# Reading a nanobody's interface with CsgC

The starting design is a nanobody that lies across the beta strands of CsgC, a curli assembly protein from Enterobacterales. All structures and outcomes here are computed, not measured.

Target sequence: MHLLLIAAVMSNQLWFDTHNDAQTYVITPMVNLTKACACQVAVSVSQEGVAGSSTSRQSSNVNLSANQPQPLGRMRFSVQPGSKTQIMITVTDGGTLRLEKQITLPNDA

Starting nanobody: QVQLVETGGGLVQPGGSLRLSCTASGFTISDYSMNWVRQAPGKGLEWLSGISRTGGNTYYADSVKGRFTISRDNAKNTLYLQMNSLQPDDTAVYFCAKMDFDGFIFTLSGDDIDYWGQGTQVTVSS

Predicted starting complex, target first:
Amino acid sequence: MHLLLIAAVMSNQLWFDTHNDAQTYVITPMVNLTKACACQVAVSVSQEGVAGSSTSRQSSNVNLSANQPQPLGRMRFSVQPGSKTQIMITVTDGGTLRLEKQITLPNDA
Amino acid sequence: QVQLVETGGGLVQPGGSLRLSCTASGFTISDYSMNWVRQAPGKGLEWLSGISRTGGNTYYADSVKGRFTISRDNAKNTLYLQMNSLQPDDTAVYFCAKMDFDGFIFTLSGDDIDYWGQGTQVTVSS
């Protein structure tokens, strides 16, 4: 018997769950942490289109649990033809934990 | 028979303070995260603050962080918003809201709101 000892993945994860209904995207940032965290979650949204561009930023301090996938929040975007929306999210504890993820809409596989 | 009733609005001078209250009936707020949103004249809905079921997490939009404090009294089925350092651009109708999800709200749509009240007017002018 050759048992590969794969320890449970002991890494922090940050990703987006995405739902698209026509031109509306619902984006749910998801995190799974190896340790509980009093973290800062920051979101930057940049939108570019025919009429111009905009950027918005938000942040919050959040108590996050360990060892389970958990949603951080919800975003809804109406993405018009010819426009692009870029979403950046950062999760940090102010020390060694820093996760960063970006998604661009419209989203092609 | 679900109802949210906001009170505590009024006219205040710049730099002033107000405390808003929201009393729920027909449901128990301790089962849900609760939120404050506002709508300024001629503008869309703006999410301001949220609080988890027990109060262990609080969330704030950058525009109000450091000036506004959300709190809840689950025994009284009541949500609060303490607003300090009010400025003219805080003038709006303020609503408490129960969203159809828990957690931080990065963008607000009317489709996210399950219950909200009639609102209370806050006017900041000299």

Numbering runs sequentially along each chain, with no antibody scheme. In the binder's CDR3 loop, F104 and F106 pair backbones with target L72 and R74, while D100 and D112 form salt bridges to target arginines. CDR2 rests on target V62 and N63, and framework residues D62 and K65 hydrogen-bond to target S59.

Each step mutates the working design, meaning the best so far, and only improvements carry forward.

## CDR2 and the CDR3 strand

Step 1. Binder N57 rests on target V62 and N63, hydrogen-bonding to the latter's backbone. Which way does N57Y move predicted binding?

Result: Sharply downward. No reliable pose emerges, but a bulky ring may be unable to replace the short amide.

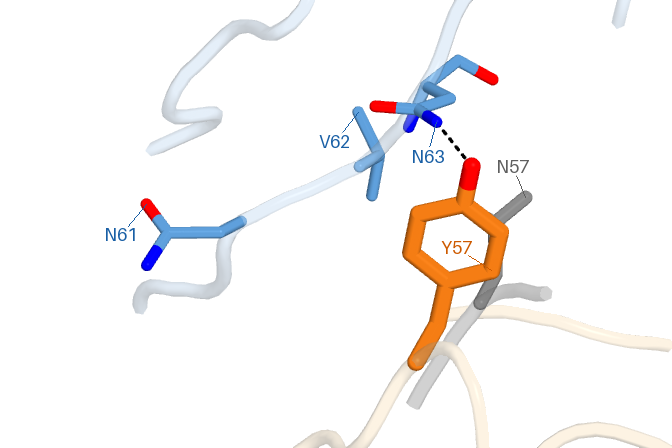
N57Y near target N61, V62 and N63, with the old side chain gray, the new one orange and target residues blue. Dashes in these pictures mark polar contacts in a single prediction; only those that persist from model to model count as bonds in the text.

Step 2. Binder I105 only grazes target Q58 and R74. Is I105H likely to harm binding?

Result: No, it is predicted to be neutral. H105 makes a backbone hydrogen bond to target Q58 and neighboring contacts shuffle, without evident benefit.

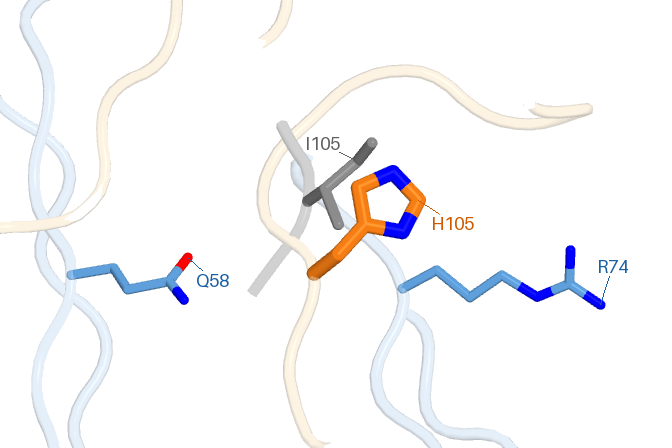
I105H beside target Q58 and R74.

Step 3. Binder N57 holds target V62 and N63, while binder T107 bonds to target R76's backbone and touches F77. True or false: N57Q+T107A would boost affinity?

Result: False; predicted affinity falls. The pose is uncertain, and either mutation could be responsible.

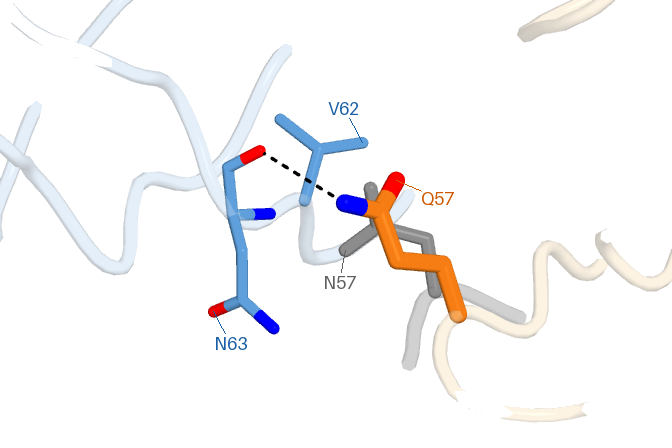
N57Q beside target V62 and N63.

Step 4. Binder I105 still makes only glancing contact with target Q58 and R74. How does I105F affect the favorability of binding?

Result: It rises in the prediction, and I105F joins the working design. F105 lies against target R74, probably because a broad ring suits arginine's flat surface.

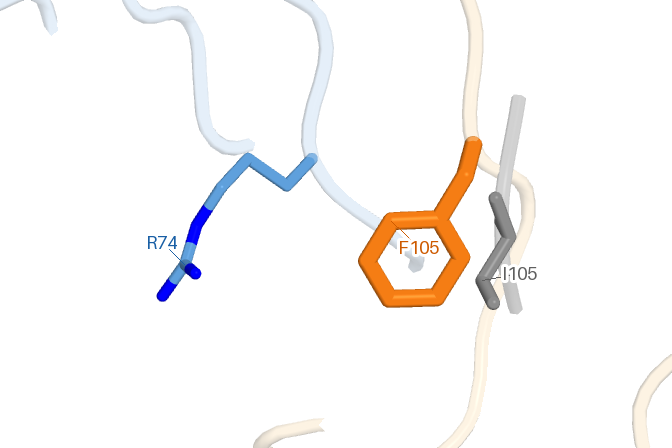
I105F beside target R74.

Step 5. Binder F104 sits among target V41, V43 and Q58 to S60, and binder T107 leans on target R76. Which way does F104T+T107E shift binding?

Result: Steeply downward in the prediction, with no dependable pose. Losing the ring's hydrophobic packing is a plausible cause, though the glutamate may contribute.

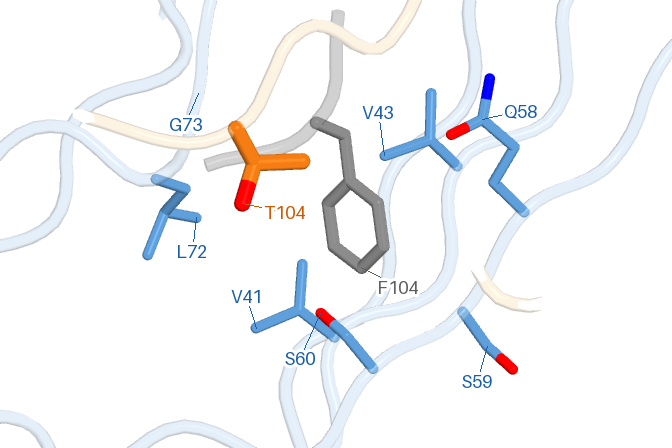
F104T with target V41, V43, Q58, S59, S60, L72 and G73.

## CDR2 and the salt bridges

Step 6. Binder N57 touches target V62 and now bonds to both the backbone and side chain of target N63. Is N57A likely to be harmful?

Result: Yes, predicted binding weakens. A57 merely brushes target N61, and its methyl group cannot replace the amide's hydrogen bonds, which likely explains the loss.

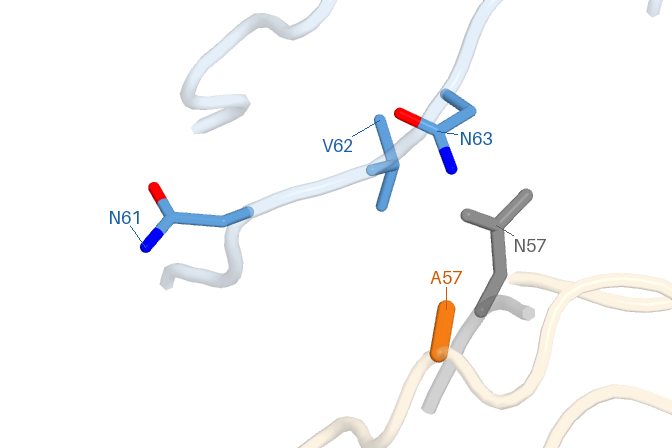
N57A with target N61, V62 and N63.

Step 7. Binder D100 and D112 form salt bridges with target R74 and R76, respectively. True or false: D100S+D112P would raise affinity?

Result: False; computed affinity plunges, and no trustworthy pose remains. Both charges disappear and proline may distort the loop, but these effects cannot be separated.

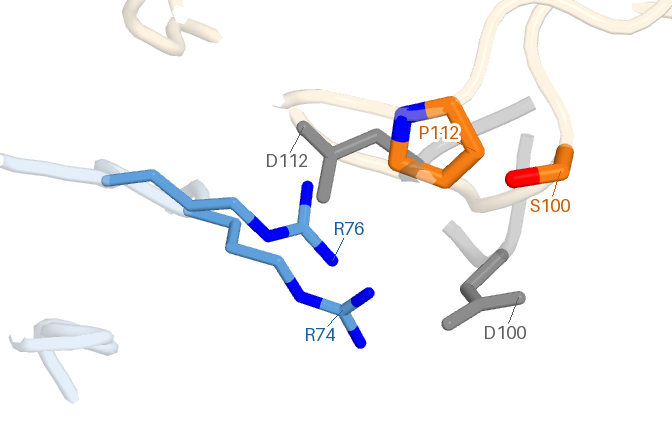
D100S+D112P with target R74 and R76.

Step 8. Binder Y59 covers target V62. What does Y59S do to the favorability of binding?

Result: It is predicted to drop greatly. The serine just skims target N61, and binder N57 and K65 lose hydrogen bonds to the target backbone. The ring probably steadies this whole patch.

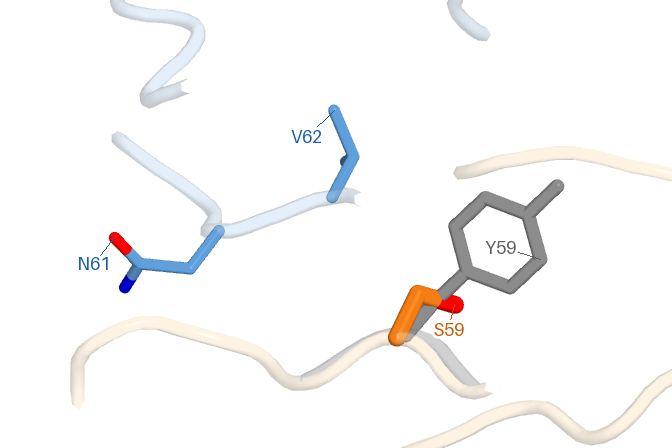
Y59S with target N61 and V62, the old binder overlaid on the new pose.

Step 9. Binder T58 scarcely reaches target S60 and N61. In which direction, if any, does T58Y move binding?

Result: Predicted binding stays about level, so T58 remains. The tyrosine only grazes target N61, suggesting that extra bulk finds little to hold here.

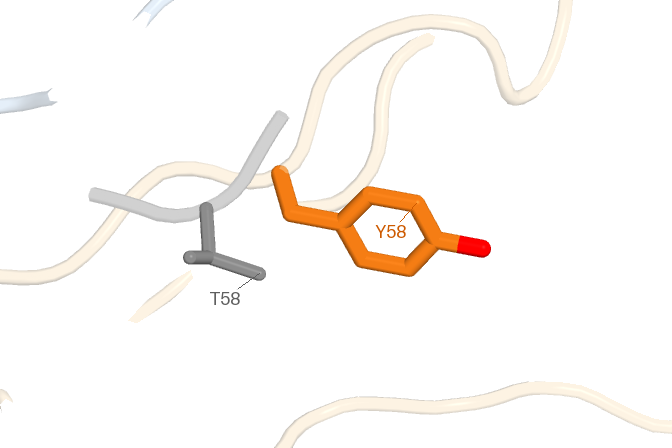
T58Y, with no target residue near enough to draw.

## CDR3 beside target R76

Step 10. Binder M99 has no consistent target contact, and binder T107 leans on target R76. Is M99I+T107N likely to hurt binding?

Result: No, a large gain is predicted, and both mutations enter the working design. N107 keeps the contact with target R76 and adds a hydrogen bond to its backbone. That bond may explain the gain, but I99, though still without steady contact, could help indirectly.

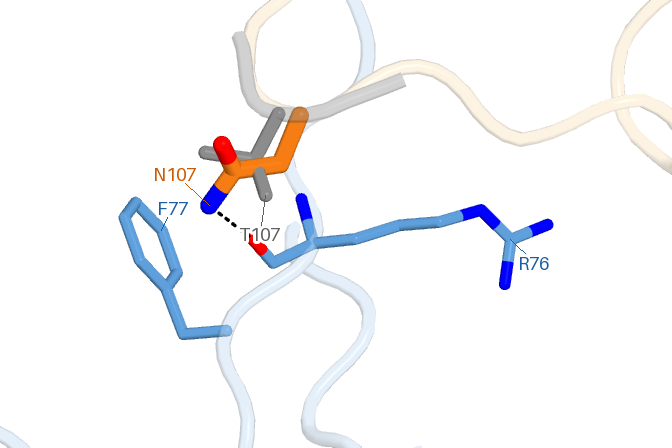
T107N with target R76 and F77.

Step 11. Binder N107 now touches target R76 and bonds to its backbone. True or false: N107Y would increase affinity?

Result: False; modelled affinity falls steeply. Y107 contacts target V45, M75 and F77, bonds to Q47, and pairs backbones with R74 and R76. These contacts do not explain the loss, though they suggest a rearranged loop.

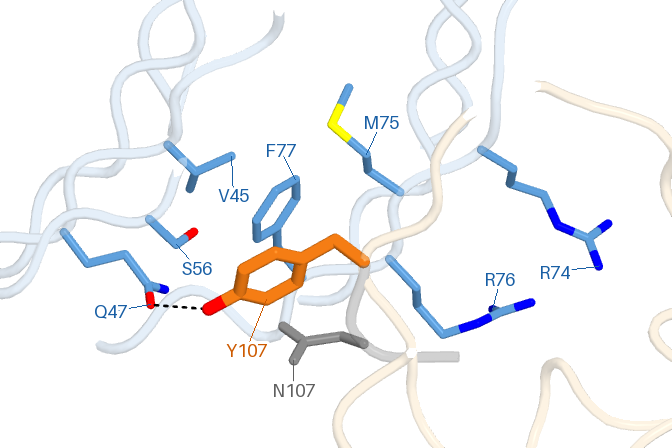
N107Y with target V45, Q47, S56, R74, M75, R76 and F77.

Step 12. N107A removes the binder's amide beside target R76. How does the favorability of binding respond?

Result: It falls sharply in the prediction. A107 pairs backbones with target R76, while binder F104 loses its pairing with target L72. The amide may help keep the loop aligned.

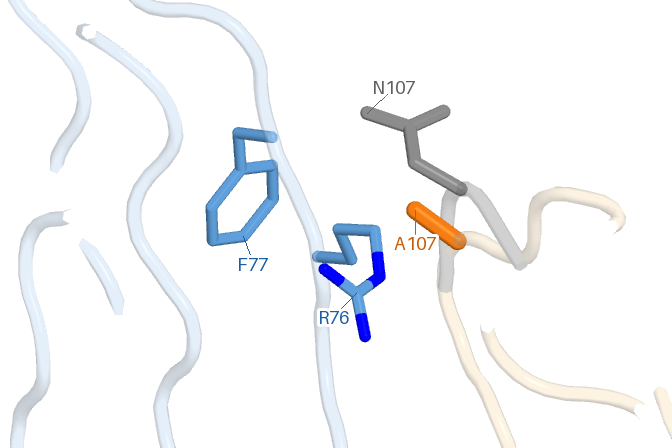
N107A with target R76 and F77.

Step 13. N107I replaces that same partner of target R76 with a branched hydrocarbon. Which way does binding go?

Result: Far downward, as computed. I107 pairs backbones with target R74 and R76 and touches M75 and F77, but CDR2 loses hydrogen bonds to target N63. Larger, smaller and similarly sized replacements all suffer, which points to asparagine's particular polar geometry.

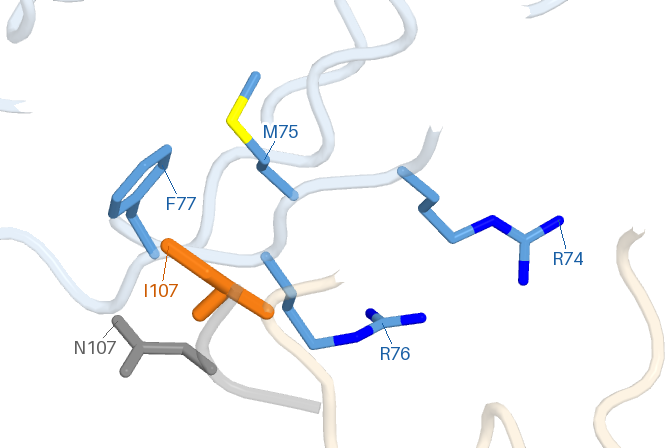
N107I with target R74, M75, R76 and F77.

## Around the target's arginines and V62

Step 14. Binder T58's backbone now bonds to target S60, and binder S109 touches target R76. Is T58P+S109T likely to damage binding?

Result: Yes, the predicted damage is large. T109 keeps its contact, but P58 loses the hydrogen bond, and binder G56 loses its bond to target N63. Proline, lacking a backbone NH, is the likelier cause, though it is not tested alone.

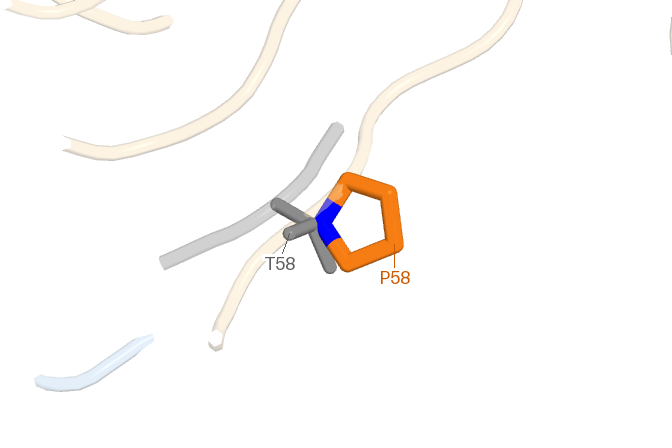
T58P, with no target residue close enough to show.

Step 15. Binder F105 lies against target R74, and binder N107 bonds to target R76. True or false: F105L+N107L would strengthen binding?

Result: False; expected affinity drops a long way. L105 still touches target R74 and gains a backbone bond to Q58, while L107 has no lasting contact. This fits the other replacements of N107, although losing the ring may also matter.

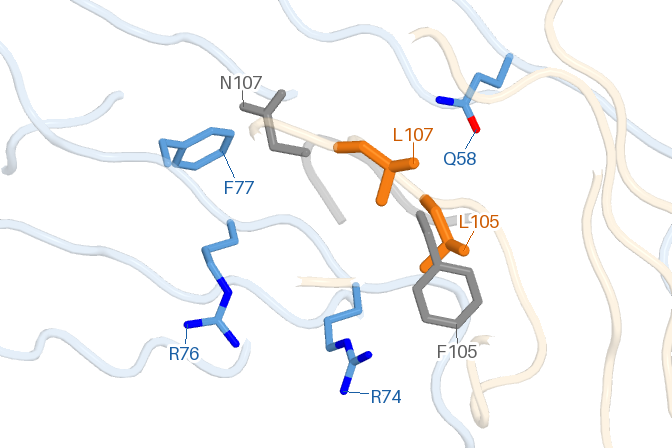
F105L+N107L with target Q58, R74, R76 and F77.

Step 16. Binder F101 nestles against target P71, G73 and R74. How does F101W change the favorability of binding?

Result: It goes down in the prediction. W101 touches the same residues, so the contacts offer no explanation.

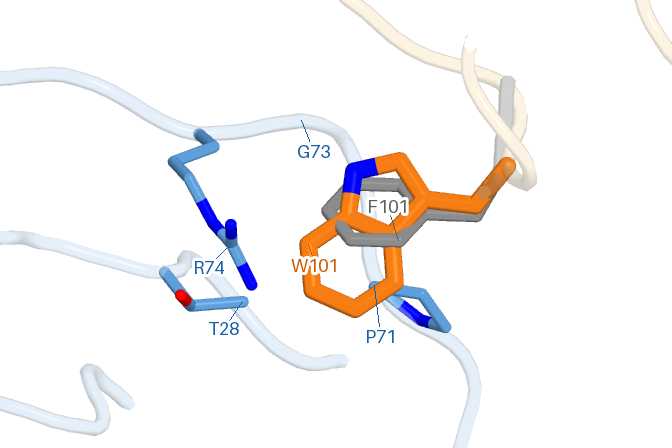
F101W with target T28, P71, G73 and R74.

Step 17. Binder Y59 rests on target V62. In which direction does Y59W take binding?

Result: Upward; predicted binding improves, and Y59W joins the working design. W59 also sits on target V62, and its wider ring may cover the valine better.

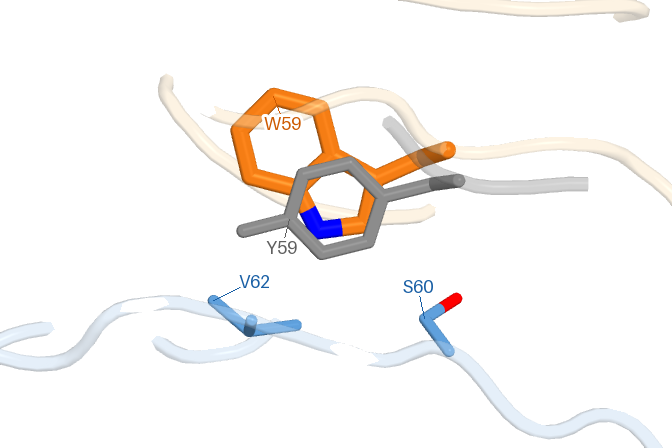
Y59W with target S60 and V62.

Step 18. Binder W59 now caps target V62. Is W59M likely to impair binding?

Result: Yes, a large loss is predicted. M59 reaches target S60 and V62, but binder G56 loses its bond to target N63. Together with the serine result, this suggests the site needs a rigid, flat ring.

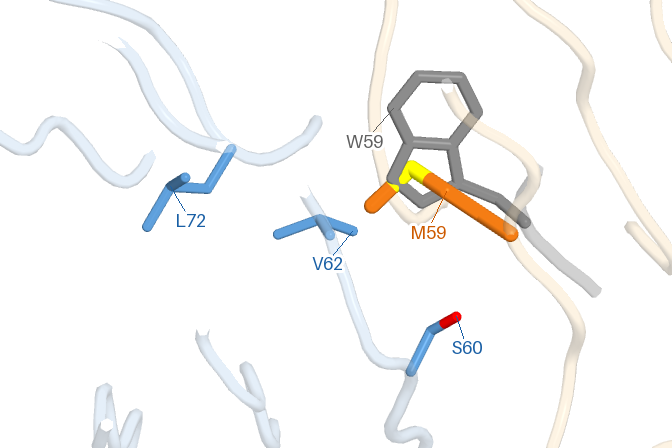
W59M with target S60, V62 and L72.

## What CsgC wants from a binder

The best design overall is Y59W+M99I+I105F+T107N. It has a confidently modelled interface and is predicted to bind far better than the start.

Final nanobody: QVQLVETGGGLVQPGGSLRLSCTASGFTISDYSMNWVRQAPGKGLEWLSGISRTGGNTWYADSVKGRFTISRDNAKNTLYLQMNSLQPDDTAVYFCAKIDFDGFFFNLSGDDIDYWGQGTQVTVSS

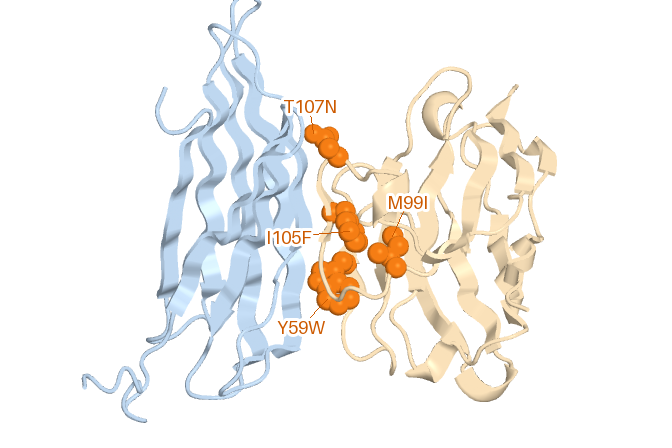
The final complex, with the target pale blue, the binder pale orange and side chains that differ from the start as orange spheres.

The predictions favor a CDR3 that pairs backbones with target L72, R74 and R76 and surrounds them with phenylalanines. Binder F101 and F105 lie against target R74, while binder F104 and F106 cover the hydrophobic surface around target M75. Binder position 107 prefers asparagine. The aspartates at 100 and 112 look worth keeping, although they, like F104, are only changed in combination, and F106 is untested.

In CDR2, the predictions favor asparagine at 57 to hydrogen-bond with target N63 and a large aromatic at 59, preferably tryptophan, over target V62.

They argue against replacing either asparagine, removing the ring at 59 or enlarging the one at 101 and, less certainly, against proline at 58 or 112. Extra contacts alone do not ensure better predicted binding, especially when hydrogen bonds elsewhere give way.